The binder covered a patch of β-strands and an adjoining, partly hydrophobic loop on a pullulanase from Bacillales. The target sequence may represent just one domain of the enzyme.

Target sequence: MIKITEFTVEKINDPFGILTGDRYEYMLELDVPEDDELYTETGVSVKVIFRVEDGNRGIVKYDLMDKATSQPMDFELEDDEYAAIESFCLSNLPEEA

Starting minibinder, 74 residues in four helices: PKELIKKLKMMTASAQLKALRDLVKEGMSKEDALEVAEEAFVDVYGAGYEDNPKIIAKLKEQIKIYVDELYENQ

Structure prediction before any mutation:
Amino acid sequence: MIKITEFTVEKINDPFGILTGDRYEYMLELDVPEDDELYTETGVSVKVIFRVEDGNRGIVKYDLMDKATSQPMDFELEDDEYAAIESFCLSNLPEEA
Amino acid sequence: PKELIKKLKMMTASAQLKALRDLVKEGMSKEDALEVAEEAFVDVYGAGYEDNPKIIAKLKEQIKIYVDELYENQ
């Protein structure tokens, strides 16, 4: 099972005036077991765009990348990995200042 | 610009905006800046709207205005 070892989160400011609701950008670092298809020698990072609008919350987009090189990875999260990341994002939203 | 676009897409939204402004100050051509901005910003700000060409077109229009303004302030 993947483990999230580090993260940052930032509210996305929309200079283009397109977005409705609030969006948050997570950068997650994962520890992936060696027998998982996601495994890399240097680690995996995930960029997540997470939307909050009228009580609807969820991942809009995610991108997997090699932690050391920032090269994109052509893999999809399995359902349990996706759910773990979504739950993590739900639990860590910053409070409004 | 393809390698730069790939690198930018993996950065945070705020870092992308700053990186573009820095590249413009360093002399990137307006043509290159627009190409980079469209690819990177549509990826972030258009996420969830990929099946709505009207919203994507409006976003691209606003990106062009943003880039044009970066060069007007030079």
């Amino acid at each position: 099972m993947i483990k999230i070892t580090e993260f940052t989160v930032e509210k996305i400011n929309d200079p283009f005036g397109i977005l409705t609701g609030d969006r948050y950008e997570y950068m997650l670092e994962l520890d992936v077991p060696e027998d998982d298809e996601l495994y890399t020698e240097t680690g995996v990072s995930v960029k997540v765009i997470f939307r909050v609008e009228d009580g609807n919350r969820g991942i809009v987009k995610y991108d997997l990348m090699d932690k050391a090189t920032s090269q994109p990875m052509d893999f999809e999260l399995e359902d349990d990995e996706y759910a773990a990341i979504e739950s993590f994002c739900l639990s860590n939203l910053p409070e409004e200042a | 610009p393809k390698e730069l676009i790939k690198k930018l897409k993996m950065m945070t939204a705020s870092a992308q905006l700053k990186a573009l402004r820095d590249l413009v100050k360093e002399g990137m051509s307006k043509e290159d800046a627009l190409e980079v901005a469209e690819e990177a910003f549509v990826d972030v700000y258009g996420a969830g709207y990929e099946d709505n060409p009207k919203i994507i077109a409006k976003l691209k229009e606003q990106i062009k205005i943003y880039v044009d303004e970066l060069y007007e302030n030079q």

On the strands, the binder's K9, M11, A13 and A47 made backbone hydrogen bonds with target K47, E25 and R23. At the loop, side chains from helices 2 to 4 gathered around target P15, F16 and I18. All structures and outcomes here were computed, not measured, with each effect judged from a predicted interface.

Each design was made from the baseline, the best design up to that point. Residues belong to the binder unless marked as the target's.

## Design 1

K7->R/I55->R/Q62->R/E72->A strengthened predicted binding. In helix 4, I55 had only grazed target I18, whereas R55 packed against it and hydrogen-bonded to its backbone. R62 kept the glutamine's packing on target F16 and added bonds to the backbone of target F16 and G17. R7 brushed target Q71, and position 72 made no lasting contact.

Arginine plausibly suited this loop because its long stem can lie on hydrophobic side chains while its tip reaches backbone carbonyls, though no replacement was tested alone. All four entered the baseline.

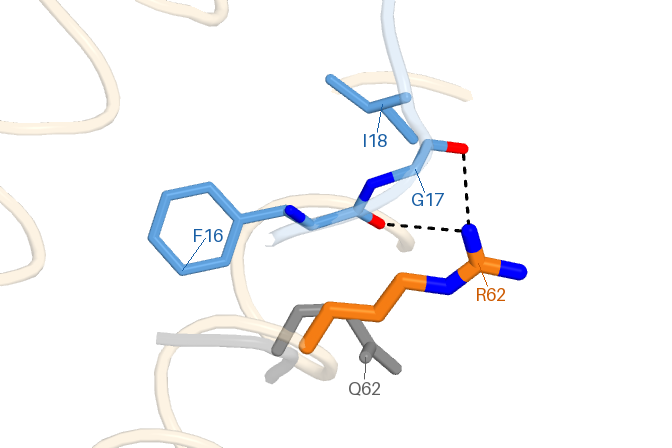
Q62->R beside target F16, G17 and I18, with the old side chain gray, the new one orange and target residues blue. Throughout, dashed lines are the polar contacts of just the one model drawn; only those that persist from model to model count as bonds in the text.

## Design 2

R7->M/A47->E/R55->T was compared with the baseline, and its predicted binding was worse. T55 lost both the bond and the packing with target I18, and M7 no longer reached target Q71. In the loop after helix 3, E47 kept the alanine's contacts and added target V60. Shortening residue 55 was a plausible cause, but was not isolated.

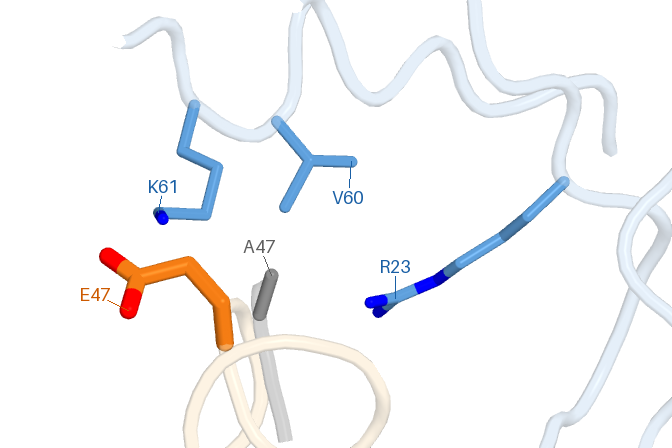
A47->E beside target R23, V60 and K61.

## Design 3

Incorporating V44->L was predicted to boost affinity. In helix 3, valine had lightly touched target I12, R23, K47 and I49, and leucine extended that reach to target E25. Nearby, Y49 gained packing on target I18, while Y45 and R55 gave up some loop contacts. The larger side chain may have filled space over the strands better, although such light contacts explained little. L44 was carried forward.

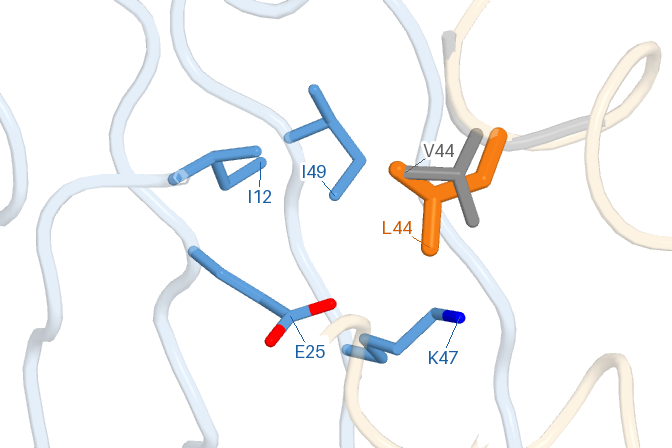
V44->L beside target I12, E25, K47 and I49.

## Design 4

T12->R/S14->Y/A47->L/R55->N greatly weakened predicted binding. In the baseline, T12 lay against target E25 and M27, S14 grazed target E10, A47 met target R23 and K61, and R55 bonded to target I18. The variant could not be placed reliably, so its contacts were unknown. Enlarging three small residues facing the strands may have crowded the interface.

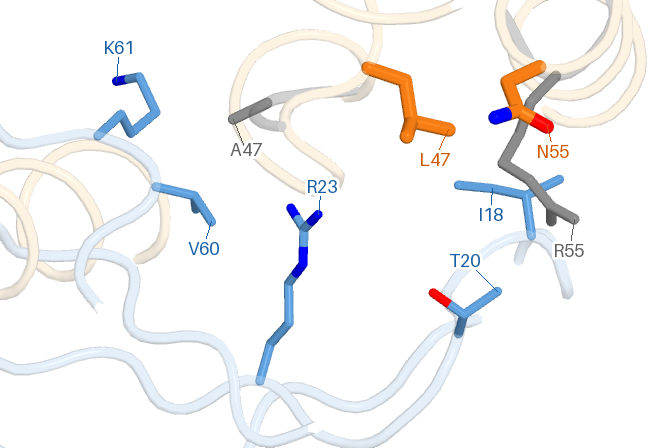
A47->L/R55->N laid onto the earlier design's pose, beside target I18, T20, R23, V60 and K61.

## Design 5

Against the baseline, the modelled binding of L44->V/K58->R/Y66->M was judged worse. V44 made a backbone bond to target R23, and in helix 4, R58 and M66 still packed on target I18 and F16, respectively. L17, however, lost its packing on target P15. Undoing the favorable leucine probably contributed, though the other replacements could have shared the cost.

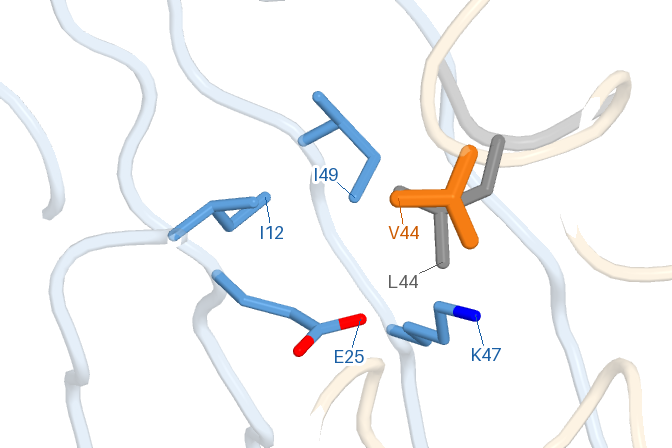
L44->V beside target I12, E25, K47 and I49.

## Design 6

Introducing K6->Y/A13->S/S14->G/R62->Y was expected to reduce affinity. Y6 lost the lysine's packing on target P72, and G14 lost a light touch on target E10. Y62 still lay against target F16 but no longer bonded to its backbone. S13 added a hydrogen bond to target E25, which did not rescue the combination.

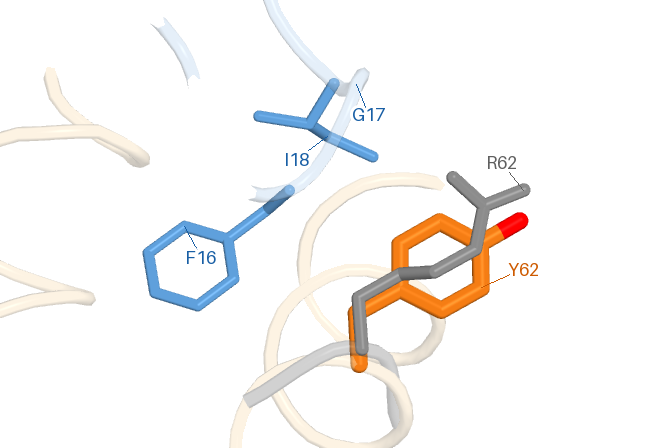
R62->Y beside target F16, G17 and I18.

## Design 7

R55->L/R62->Q/Y66->R sharply weakened computed binding. L55 packed on target L19 and Q62 on target F16, but both arginines' bonds to the loop backbone were gone. R66 kept contact with target F16 and bonded to the backbone of target P15, while A47 lost its bond to target R23. An arginine at 66 apparently could not stand in for those at 55 and 62.

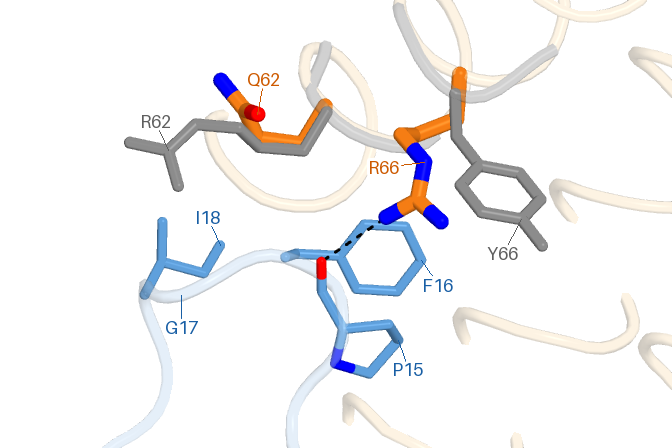
R62->Q/Y66->R beside target P15, F16, G17 and I18.

## Design 8

The K58->L variant was judged about equivalent to the baseline in predicted binding. Both side chains packed on target I18, suggesting that lysine's hydrocarbon stem already supplied what leucine offered. Y49 gained packing on target T20, but the baseline stayed as it was.

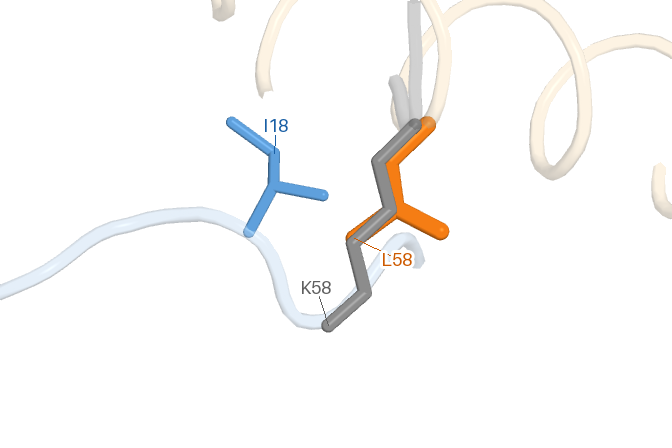
K58->L beside target I18.

## Design 9

Incorporating K9->R/L44->E/Y45->R/A47->L was predicted to reduce affinity severely. No dependable arrangement of the complex emerged. Previously, K9 and A47 had made backbone bonds to target K47 and R23, L44 had skimmed the strands, and Y45 had rested on target I12, P15 and F16. Putting charges at two hydrophobic positions was a likely problem, though the four effects could not be separated.

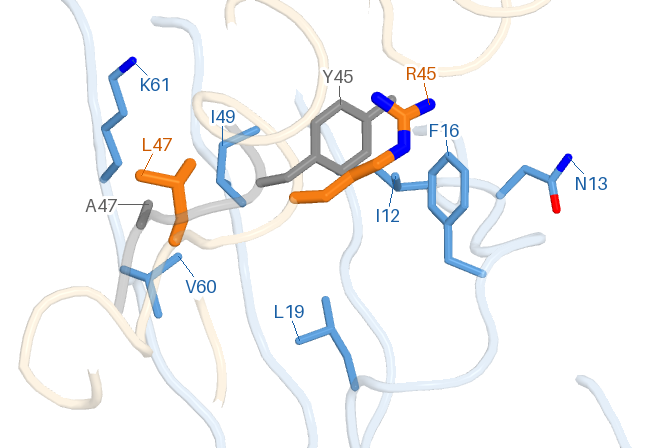
Y45->R/A47->L beside target I12, N13, F16, L19, I49, V60 and K61.

## Design 10

T12->S/D43->S/L59->M weakened modelled binding. Without threonine's methyl group, S12 only brushed target E25 and lost target M27. In helix 3, S43 gave up the salt bridge to target K61, although it also removed a like charge near target D63. In helix 4, M59 held target I18 but lost target F16. Any of these losses could have mattered.

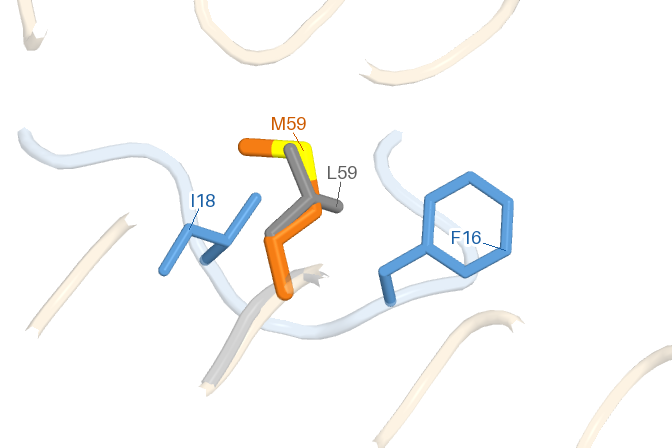
L59->M beside target F16 and I18.

## Design 11

Y49->W was weighed against the baseline, and its predicted binding came out worse. This loop tyrosine had packed on target I18 and L19 and hydrogen-bonded to both the backbone and side chain of target T20. Tryptophan merely packed on target T20. It lacks tyrosine's hydroxyl, which can both donate and accept hydrogen bonds, and that probably accounted for some of the loss.

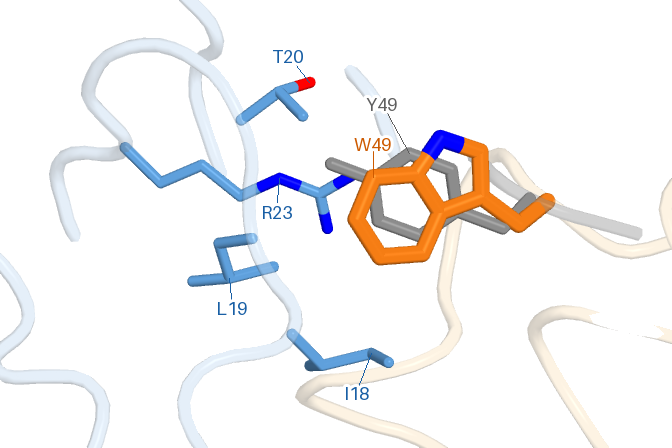
Y49->W beside target I18, L19, T20 and R23.

## Design 12

Adding K18->R/E38->I/K58->L was expected to boost affinity. Positions 18 and 38, in helices 2 and 3, had no lasting target contact before or after. L58 kept the packing on target I18, and Y49 again gained packing on target T20. Since K58->L alone had been neutral, the benefit presumably required one or both of the other replacements, but the contacts did not explain it. All three joined the baseline.

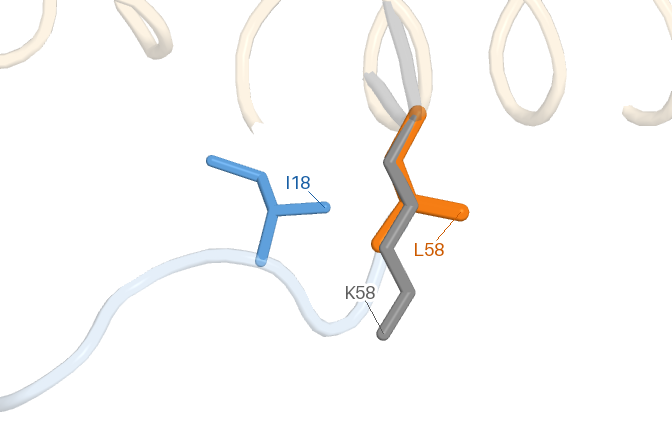
K58->L beside target I18.

## Design 13

A13->L/F41->M/D43->N/Y49->L greatly weakened predicted binding. L13 lost the backbone bond to target E25, and N43 lost the salt bridge to target K61. L49 only grazed target I18 and L19, with no bonds to target T20. M41 preserved packing on target F16, but A47 lost its bond to target R23. Loosening the hold on strands and loop together may explain the size of the drop.

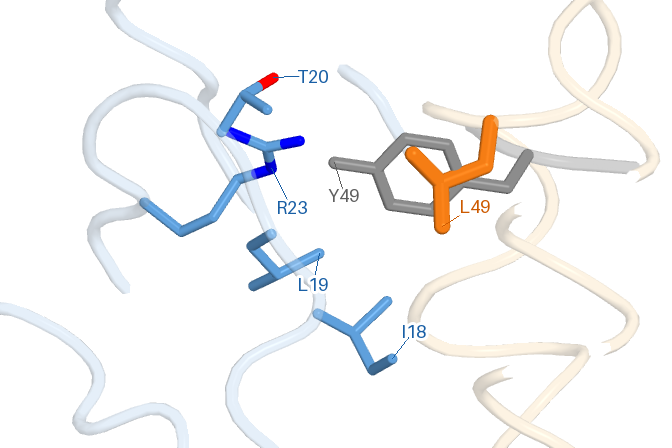
Y49->L beside target I18, L19, T20 and R23.

## Design 14

The computed binding of A13->T was judged worse than the baseline's. At the start of helix 2, threonine kept the backbone bond to target E25 and added another hydrogen bond to it. Yet T12 lost its packing on target E25, and Y49 its packing on target I18. Serine and leucine here had also appeared in poorer designs, suggesting that a close fit mattered more than an extra bond.

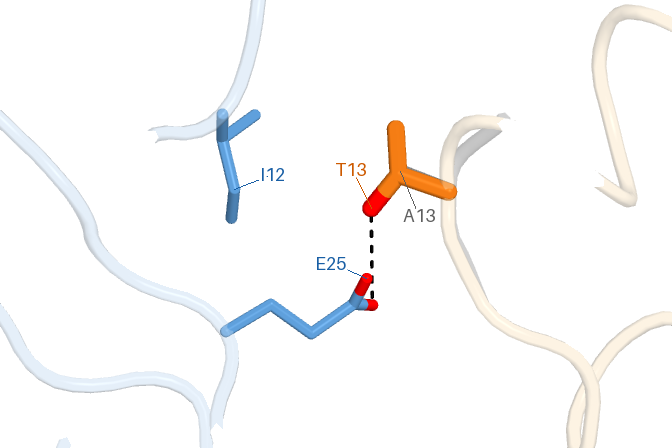
A13->T beside target I12 and E25.

## Design 15

Incorporating Y49->W into the updated baseline was predicted to reduce affinity. This time tryptophan retained packing on target I18, L19 and T20, but the hydrogen bonds to target T20 again disappeared, and L44 lost packing on target I49. Those bonds were missing in both tryptophan designs, strengthening the case for tyrosine's hydroxyl.

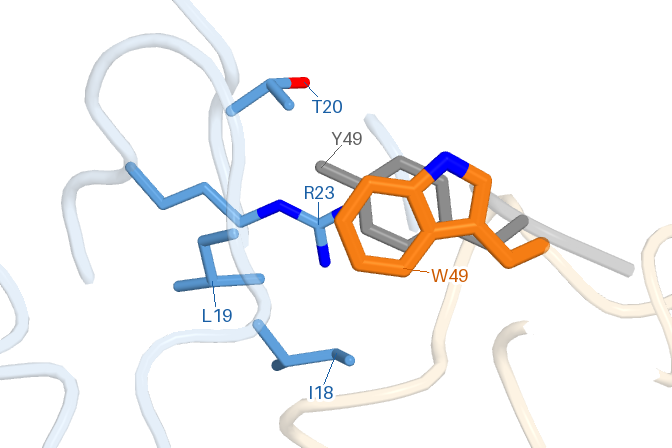
Y49->W beside target I18, L19, T20 and R23.

## Design 16

Y45->L drastically weakened predicted binding. The helix 3 tyrosine had lain against target I12, P15 and F16, and with leucine the binder could not be positioned reliably. Design 9, with arginine here, had ended the same way. Hydrophobicity alone thus seemed insufficient, and the broad aromatic ring was probably needed.

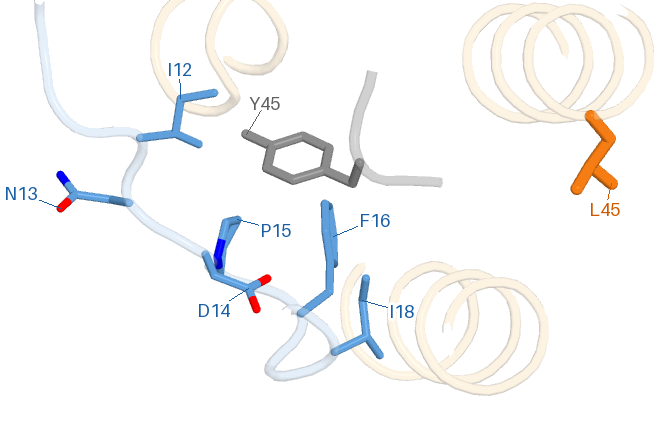
Y45->L laid onto the earlier design's pose, beside target I12, N13, D14, P15, F16 and I18.

## What the predictions favored

Design 12 was the best overall, with a confidently modelled interface and far better predicted binding than the start. It carried K7->R/K18->R/E38->I/V44->L/I55->R/K58->L/Q62->R/E72->A.

Final sequence: PKELIKRLKMMTASAQLRALRDLVKEGMSKEDALEVAIEAFVDLYGAGYEDNPKRIALLKERIKIYVDELYANQ

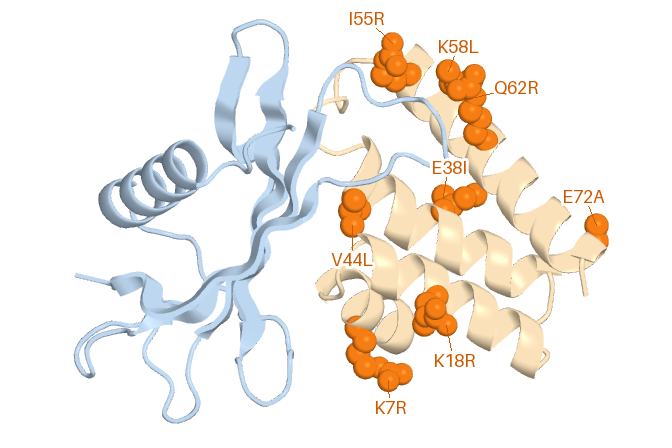
The whole final complex, with the target pale blue, the binder pale orange and side chains that differ from the start as orange spheres.

At the target's loop, the predictions favored hydrophobic packing combined with hydrogen bonds. Single replacements supported tyrosine at 45, against target I12, P15 and F16, and at 49, bonded to target T20. Grouped replacements pointed less directly to arginines at 55 and 62, reaching the loop backbone. F41, L59, I63 and Y66 surrounded target F16, while position 58 accepted lysine or leucine against target I18.

Over the strands, the predictions favored leucine at 44 and alanine at 13, with backbone bonds from residues 9, 11, 13 and 47 intact. More tentatively, they favored keeping T12, a small A47 and the salt bridge from D43 to target K61. They argued against adding bulk at 12 to 14 or 47, placing charges at 44 and 45, and giving up either Y45 or Y49.